# A minibinder against a Streptomyces AMP-binding protein

The binder covers a largely hydrophobic face of a Streptomyces AMP-binding protein, formed by several helices and bordered by an exposed strand edge and an acidic loop. All structures and binding outcomes here are computed, not measured.

Target sequence: MNHGDPRTLTFLFEECARRLPGHAALEFEGELLSYGELNRSASRLDHFLRNSGGVRPDDRVAILVRRPPDVVIAMLATLKAGGAYVPLDPDNPPGVTQRIVEDVAPKGVAVEHRAIVNTLMWRNS

Starting binder, 64 residues: MSYLYIRIAFRPDEGKNGKKYKPFFLYFPIFDDDDDSEKIGEFFKNLFSPYGYRIERRRERERE

Predicted starting complex, target first:
């Protein structure tokens, strides 16, 4: 059930952000994100999930985003909040997505735009 | 003095849905002797299952 080491992964990212905030962490389509930028974005989404989204420890958060940087940010934010992420393919037919959501029963769904947790909205404030 | 870091390239599998997925790269500095690159690669492989990964770039740190 629990595979990988989510507490260790979150610690690694936070430690890199603390020690080397300017160091590259992720590259996608020629854009670089530093550890500081990645950690800050994940922390802001974490706070949004907990404070506005009502995510509690052990809640599941579905991640319905396309771009790898957004997937990583949403995954880290969910782990920081103590939850479990569920990646969803945005190209699945809506019926397939609905069935997965019904089976998983996530607390919320993170999407690129106007989701109930709306990861893109917090970046503009 | 040089420091060691790891570049992990995630590329979609050839001959499948490769054009649907675009490559991305992760960079991890190694602070101590603890090299977590394989654990990190395997973790993200599970998250991004259509991708294969390869550790493509590394700088040697000096040891005394």
């Amino acid at each position: 059930m629990n595979h990988g080491d989510p507490r260790t992964l979150t610690f690694l990212f936070e430690e890199c952000a603390r020690r080397l905030p300017g160091h590259a962490a992720l590259e996608f389509e020629g854009e670089l994100l530093s550890y500081g930028e990645l950690n800050r974005s994940a922390s802001r989404l974490d706070h949004f999930l907990r404070n506005s989204g009502g995510v509690r420890p052990d809640d599941r958060v579905a991640i319905l985003v396309r771009r790898p940087p957004d997937v990583v940010i949403a995954m880290l934010a969910t782990l920081k909040a103590g939850g479990a992420y569920v990646p969803l393919d945005p190209d699945n037919p809506p019926g397939v997505t609905q069935r997965i959501v019904e089976d998983v029963a996530p607390k919320g769904v993170a999407v690129e735009h106007r989701a109930i947790v709306n990861t893109l909205m917090w970046r503009n404030s | 003095m040089s420091y060691l870091y790891i570049r992990i390239a995630f590329r979609p599998d050839e001959g499948k849905n490769g054009k649907k997925y675009k490559p991305f790269f992760l960079y991890f500095p190694i602070f101590d002797d603890d090299d977590d690159s394989e654990k990190i690669g395997e973790f993200f492989k599970n998250l991004f299952s259509p991708y294969g990964y390869r550790i493509e770039r590394r700088r040697e740190r000096e040891r005394e």

The binder's second strand pairs with target Ala25 and Glu27, while its helix lays Phe43, Phe44, Leu47 and Phe48 against the hydrophobic face. Each variant is built on and compared with the reference, the best design so far. Residues belong to the binder unless marked as the target's.

## Proline 23 to isoleucine, phenylalanine 25 to valine, isoleucine 40 to leucine

Next to the reference, this variant is predicted to bind far worse. No reliable complex emerges. Phe25 normally rests on target Glu27 and pairs with its backbone, while the other two residues make only glancing contacts. Disturbed strand pairing is one possible cause.

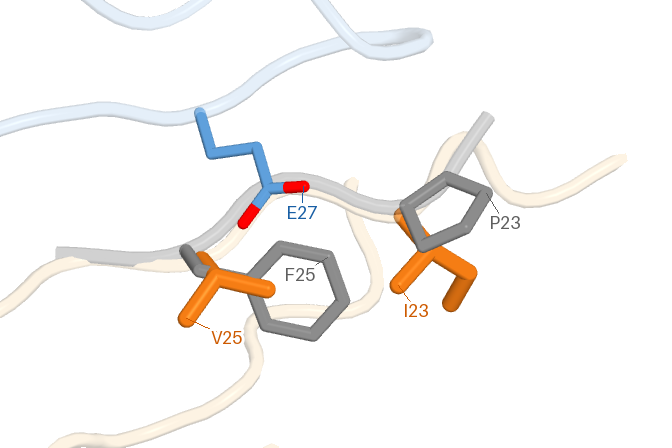
Phenylalanine 25 to valine and proline 23 to isoleucine near target Glu27, with old side chains gray, new ones orange and target residues blue. The close-ups each come from a single predicted structure, whose polar contacts are dashed; the discussion ignores those that don't recur across predictions.

## Isoleucine 6 to leucine, tyrosine 27 to aspartate, phenylalanine 48 to leucine

The predicted verdict is roughly neutral. Asp27 loses the tyrosine's packing and its hydrogen bond to target Glu27, but keeps backbone bonds to target Ala25 and Tyr35. Leu48 retains only target Val71, and position 6 stays outside the interface. New contacts from Phe24 and Pro50 may compensate.

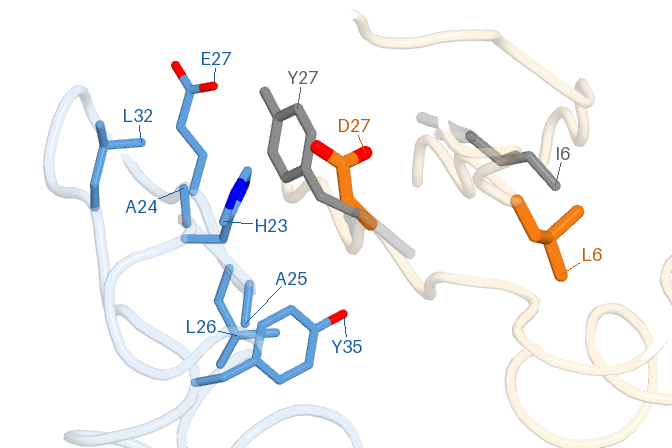
Tyrosine 27 to aspartate and isoleucine 6 to leucine, with target Ala25, Glu27 and Tyr35.

## Lysine 20 to glycine, tyrosine 27 to alanine, phenylalanine 31 to histidine

With these replacements, the binder is expected to grip more loosely. Gly20 gives up a salt bridge to target Asp91, Ala27 keeps only backbone bonds, and the binder shifts. His31 leaves target Cys16, Arg19 and Leu20, a patch that probably suits the less polar phenylalanine.

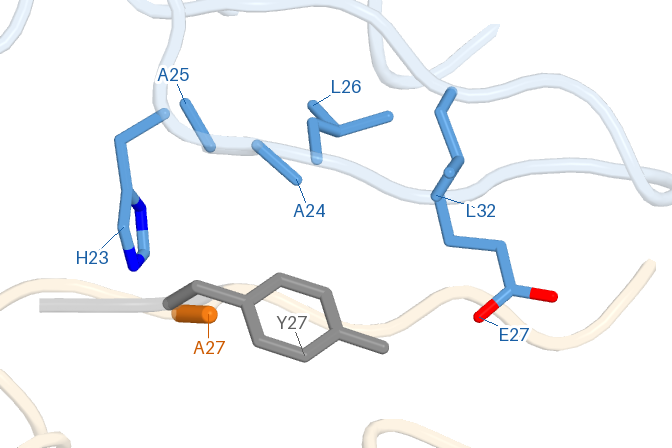
Tyrosine 27 to alanine beside target Ala24, Ala25 and Glu27.

## Tyrosine 21 to lysine, leucine 26 to isoleucine, lysine 39 to arginine

Predicted affinity rises, and this variant becomes the reference. Tyr21 only brushed target Asp89, whereas Lys21 forms salt bridges with target Asp89 and Asp91, although Lys20 loses its own. Ile26 still meets target Leu26, Arg39 grazes target Thr8, and Tyr51 settles against target Val71, Pro87 and Leu88. Charge pairing plausibly helps, but no replacement is tested alone.

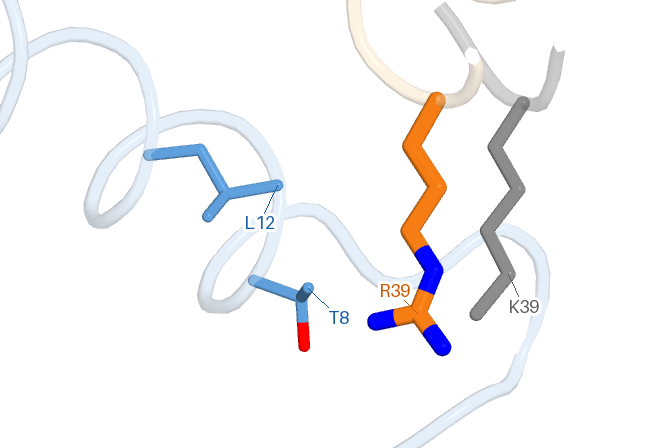
Lysine 39 to arginine near target Thr8 and Leu12.

## Proline 29 to alanine, isoleucine 40 to glutamate

In the model, these replacements probably impair recognition severely. The binder finds no dependable placement. Pro29 had nestled among target Cys16, Leu20, His23 and Tyr35, and Ile40 against target Leu12. Shrinking the first or charging the second could spoil this hydrophobic packing.

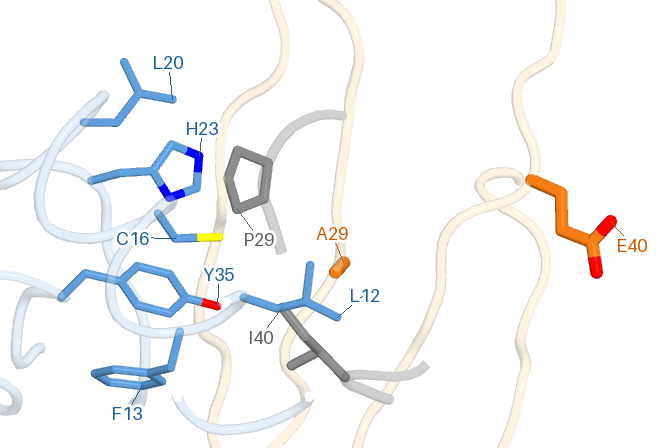
Proline 29 to alanine and isoleucine 40 to glutamate, laid onto the reference pose, with target Leu12, Cys16, Leu20 and Tyr35.

## Arginine 7 to glutamate, phenylalanine 48 to proline

The modelled interaction loses much of its strength. Reversing the charge on the first strand removes a salt bridge to target Glu27. Pro48 touches target Pro87 instead of target Pro68, Val71 and Val72, and, lacking an amide hydrogen, may also distort the helix.

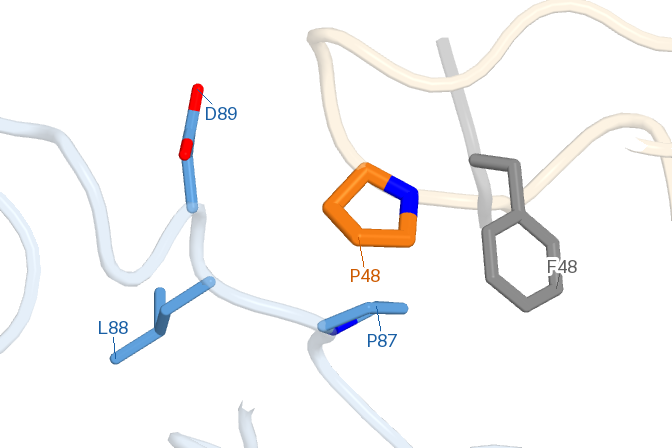
Phenylalanine 48 to proline near target Pro87, Leu88 and Asp89, with the old binder laid onto the new pose.

## Proline 50 to valine, tyrosine 53 to aspartate

This variant is predicted to bind far worse than the reference. No credible pose remains. Pro50, in the helix, lay against target Pro87, while Tyr53, in the third strand, scarcely reached target Pro68. Such modest contacts do not explain the loss.

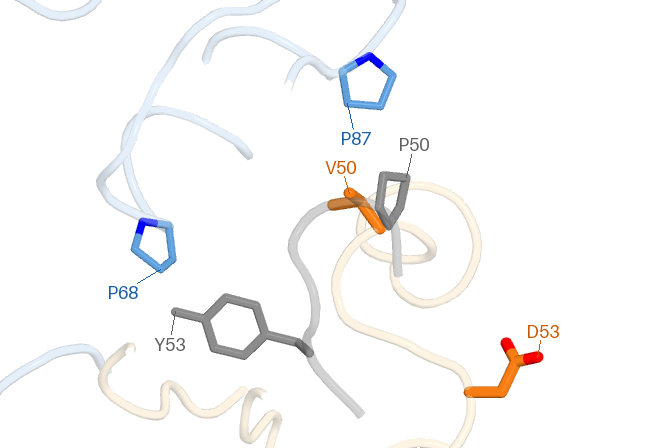
Proline 50 to valine and tyrosine 53 to aspartate, with target Pro68 and Pro87.

## Lysine 21 to methionine, phenylalanine 24 to leucine

The computed verdict is a loss. Leu24 preserves the ring's contacts with target Phe28 and Pro68 and adds target Pro69. Uncharged Met21, however, abandons target Asp89 and Asp91, which suggests that the loop's positive charge matters.

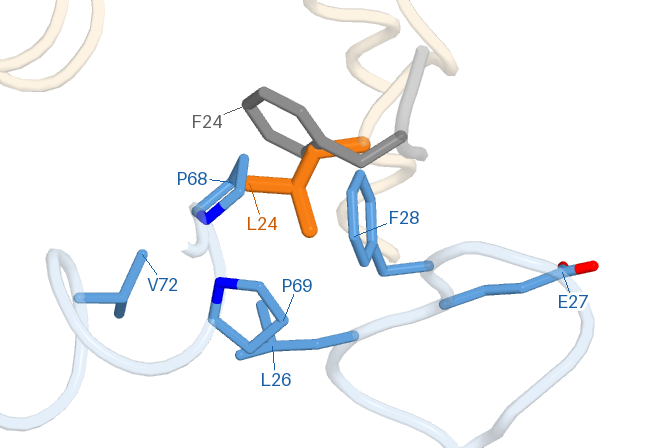
Phenylalanine 24 to leucine among target Phe28, Pro68 and Pro69.

## Lysine 20 to isoleucine, proline 29 to leucine, phenylalanine 31 to histidine

The binder's expected grip becomes far looser. The model cannot place it confidently. Lys20 had leaned on target Asp91, while Pro29 and Phe31 together covered target Cys16 and Leu20. Leucine may fit poorly where the compact proline sat, though the accompanying replacements could contribute.

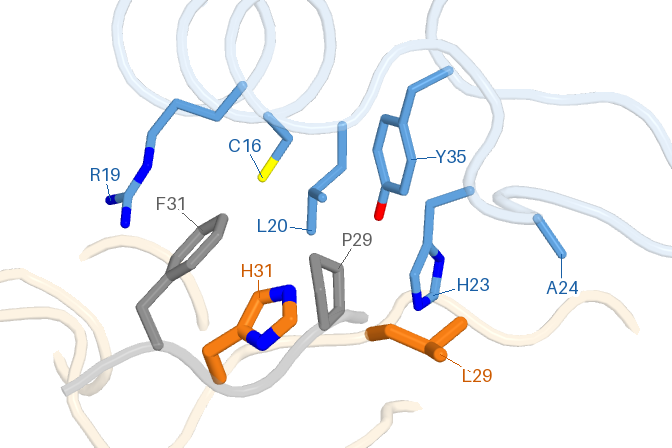
Proline 29 to leucine and phenylalanine 31 to histidine, laid onto the reference pose, with target Cys16, Arg19 and Leu20.

## Isoleucine 26 to methionine, arginine 39 to tryptophan, tyrosine 51 to threonine

Predicted affinity hardly moves, so the reference stays. Trp39 spreads over target His3, Gly4, Thr8, Leu9 and Leu12, and Met26 reaches further, to target Phe13 and Val72. Thr51 keeps only target Asp89 from the tyrosine's broad footprint. The gains and losses may cancel.

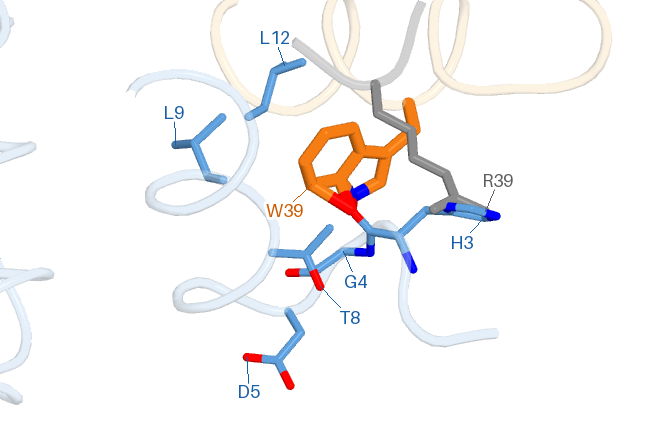
Arginine 39 to tryptophan against target His3, Gly4, Thr8, Leu9 and Leu12.

## Phenylalanine 24 to methionine, phenylalanine 43 to leucine

According to the model, recognition probably suffers. Flexible Met24 adds contacts with target Leu26, Pro69 and Val72, but Leu43 loses target Met75 and Tyr85, holding only target Leu9. Touching more residues at one site does not ensure a better interface.

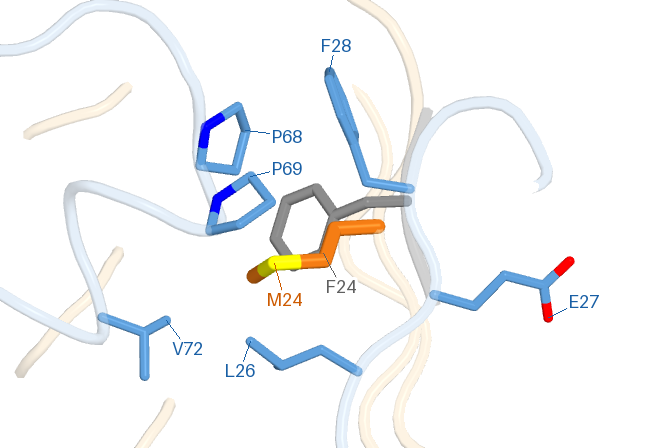
Phenylalanine 24 to methionine among target Leu26, Phe28, Pro68 and Val72.

## Tyrosine 27 to valine, phenylalanine 43 to leucine

The predicted interaction weakens. Val27 keeps the backbone bonds but loses the ring's packing along the target strand, and Leu43 again falls short of target Met75 and Tyr85. Since the Asp27 variant held up, suspicion falls more on Leu43.

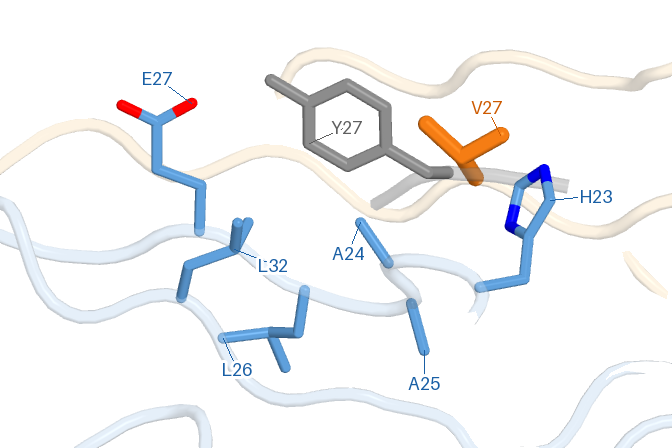
Tyrosine 27 to valine beside target Ala24, Ala25, Glu27 and Leu32.

## Lysine 22 to histidine, tyrosine 53 to arginine

Compared with the reference, this variant is predicted to bind far worse. Its position on the target is unresolved. The loop residue Lys22 had lain against target Glu29, an acidic partner suited to lysine. Tyr53 is again replaced, hinting that it may support the binder's fold.

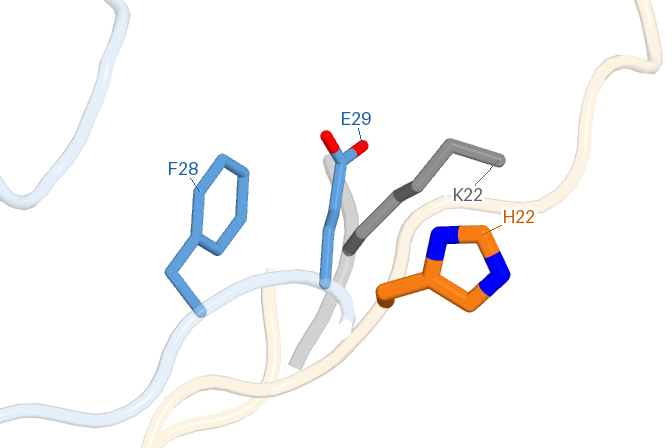
Lysine 22 to histidine near target Phe28 and Glu29.

## Phenylalanine 25 to leucine, tyrosine 27 to phenylalanine, phenylalanine 44 to isoleucine

The predicted verdict is a large loss. Strand pairing survives, but Leu25 no longer packs against target Glu27, and Phe27 lacks the hydroxyl to bond with it. In the helix, Ile44 leaves target Val72 and only skims target Leu9. These losses may compound.

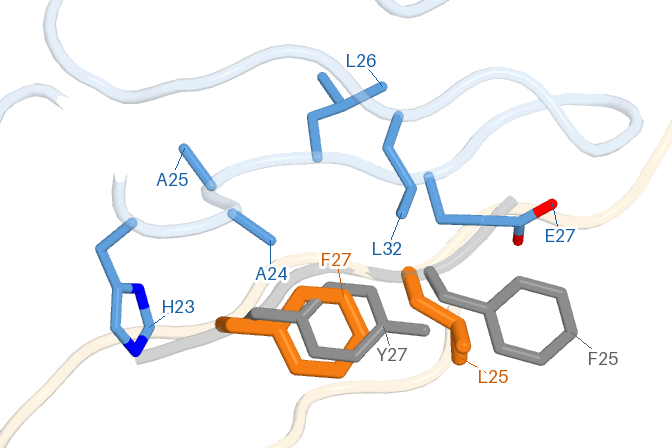
Tyrosine 27 to phenylalanine and phenylalanine 25 to leucine along target Ala24 to Glu27.

## Aspartate 36 to glutamate, phenylalanine 48 to tyrosine

This variant is expected to hold the target less tightly. Glu36 meets target Leu12 much as aspartate did. Tyr48 keeps target Val71 and Val72 but trades packing on target Pro68 for a hydrogen bond to its backbone, which may not repay the cost of burying a hydroxyl.

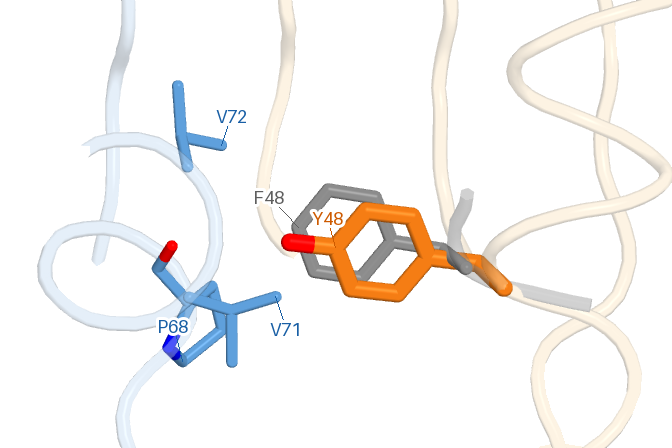
Phenylalanine 48 to tyrosine against target Pro68, Val71 and Val72.

## Phenylalanine 24 to aspartate, phenylalanine 28 to aspartate

Computed affinity falls steeply. No convincing complex forms. Phe24 had packed against target Phe28 and Pro68, whereas the binder's Phe28 only brushed target Tyr35. Carboxylates on this strand would probably shed water without finding compensating partners.

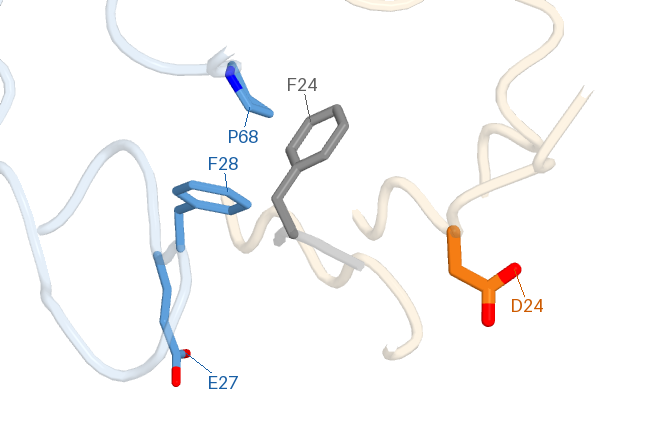
Phenylalanine 24 to aspartate, laid onto the reference pose, with target Glu27, Phe28 and Pro68.

## Phenylalanine 25 to histidine, proline 29 to leucine, leucine 47 to isoleucine

The model suggests that recognition is badly impaired. The pose is again uncertain. The replacements disturb residues that rested on target Glu27, on the patch around target Cys16, and on target Val71, Met75 and Tyr85, respectively. Losing Pro29 is a recurring suspect, though never isolated.

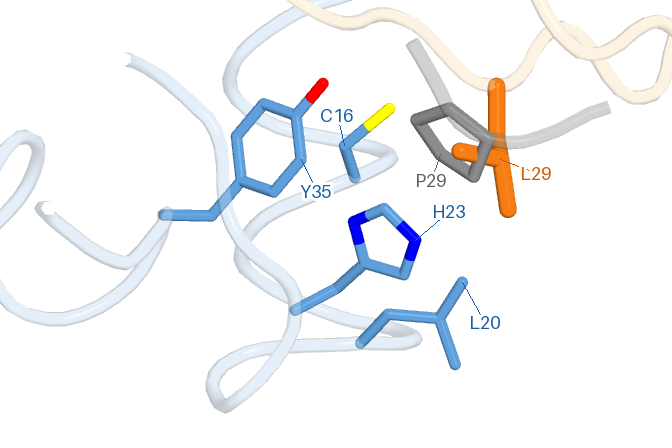
Proline 29 to leucine among target Cys16, Leu20, His23 and Tyr35.

## Proline 23 to tyrosine, phenylalanine 24 to leucine, phenylalanine 31 to isoleucine

The modelled interaction loses strength against the reference. Tyr23 makes only marginal contact and Leu24 keeps its hydrophobic partners, but Ile31 releases target Cys16, Arg19 and Leu20, perhaps for lack of reach. The Arg7 and Lys21 salt bridges also disappear.

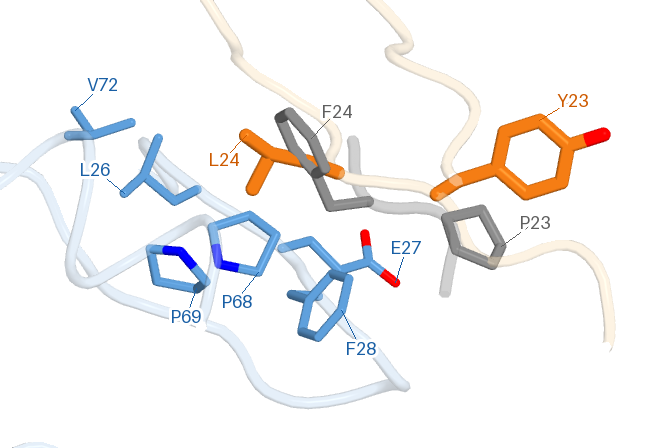
Phenylalanine 24 to leucine and proline 23 to tyrosine, with target Phe28, Glu29 and Pro68.

## Phenylalanine 28 to threonine, proline 50 to lysine

This variant is predicted to bind better and becomes the reference. Local contacts change little: Thr28 brushes target Tyr35, and Lys50 rests on target Pro87. Elsewhere, Asp36 gains a salt bridge to target Arg7, which Arg39 also packs against despite their like charges. Threonine's preference for strands or lysine's for helices may help, but their effects cannot be separated.

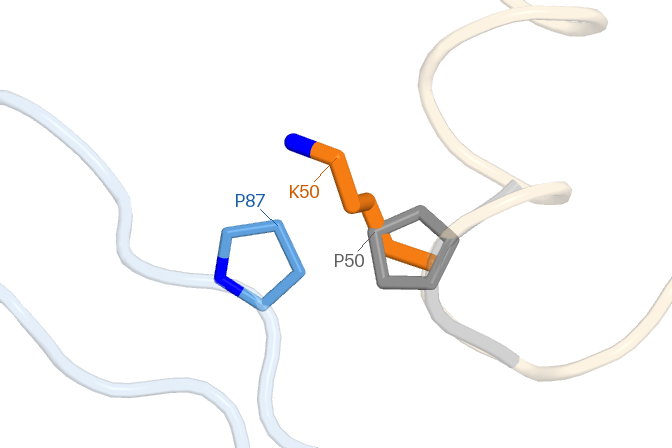
Proline 50 to lysine beside target Pro87.

## The resulting design

The best design carries Lys21, Ile26, Thr28, Arg39 and Lys50. It is predicted to bind far better than the starting binder, with a confidently modelled interface.

Final sequence: MSYLYIRIAFRPDEGKNGKKKKPFFIYTPIFDDDDDSERIGEFFKNLFSKYGYRIERRRERERE

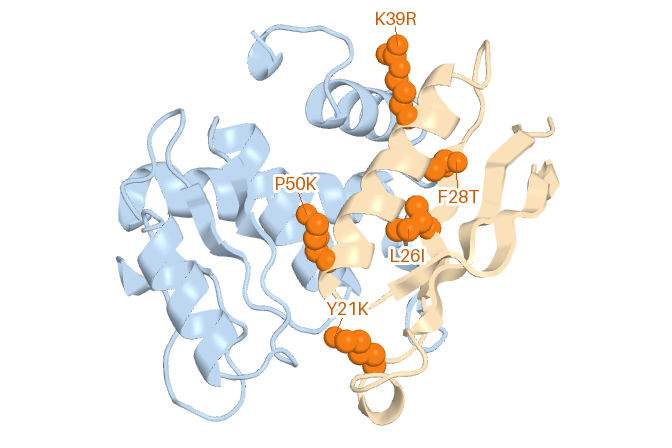
The final complex, with the target pale blue, the binder pale orange and side chains that differ from the start as orange spheres.

## What this target wants from a binder

The predictions favor a strand paired with target Ala25 and Glu27 through positions 27 and 25, together with close hydrophobic packing. Along that strand and the following loop, they favor phenylalanine at 24, 25 and 31 and proline at 29. On the helix, they favor phenylalanine at 43 and 44 and nonpolar side chains at 40, 47 and 48. Charges belong at the rim: Lys21 for target Asp89 and Asp91, Arg7 for target Glu27, and Asp36 for target Arg7.

Positions 26 and 39 appear more permissive. The predictions discourage acids at 24 and 40, a smaller side chain at 43, proline or tyrosine at 48, and replacing Pro29 or Tyr53. Because every variant combines replacements, each of these preferences remains an inference.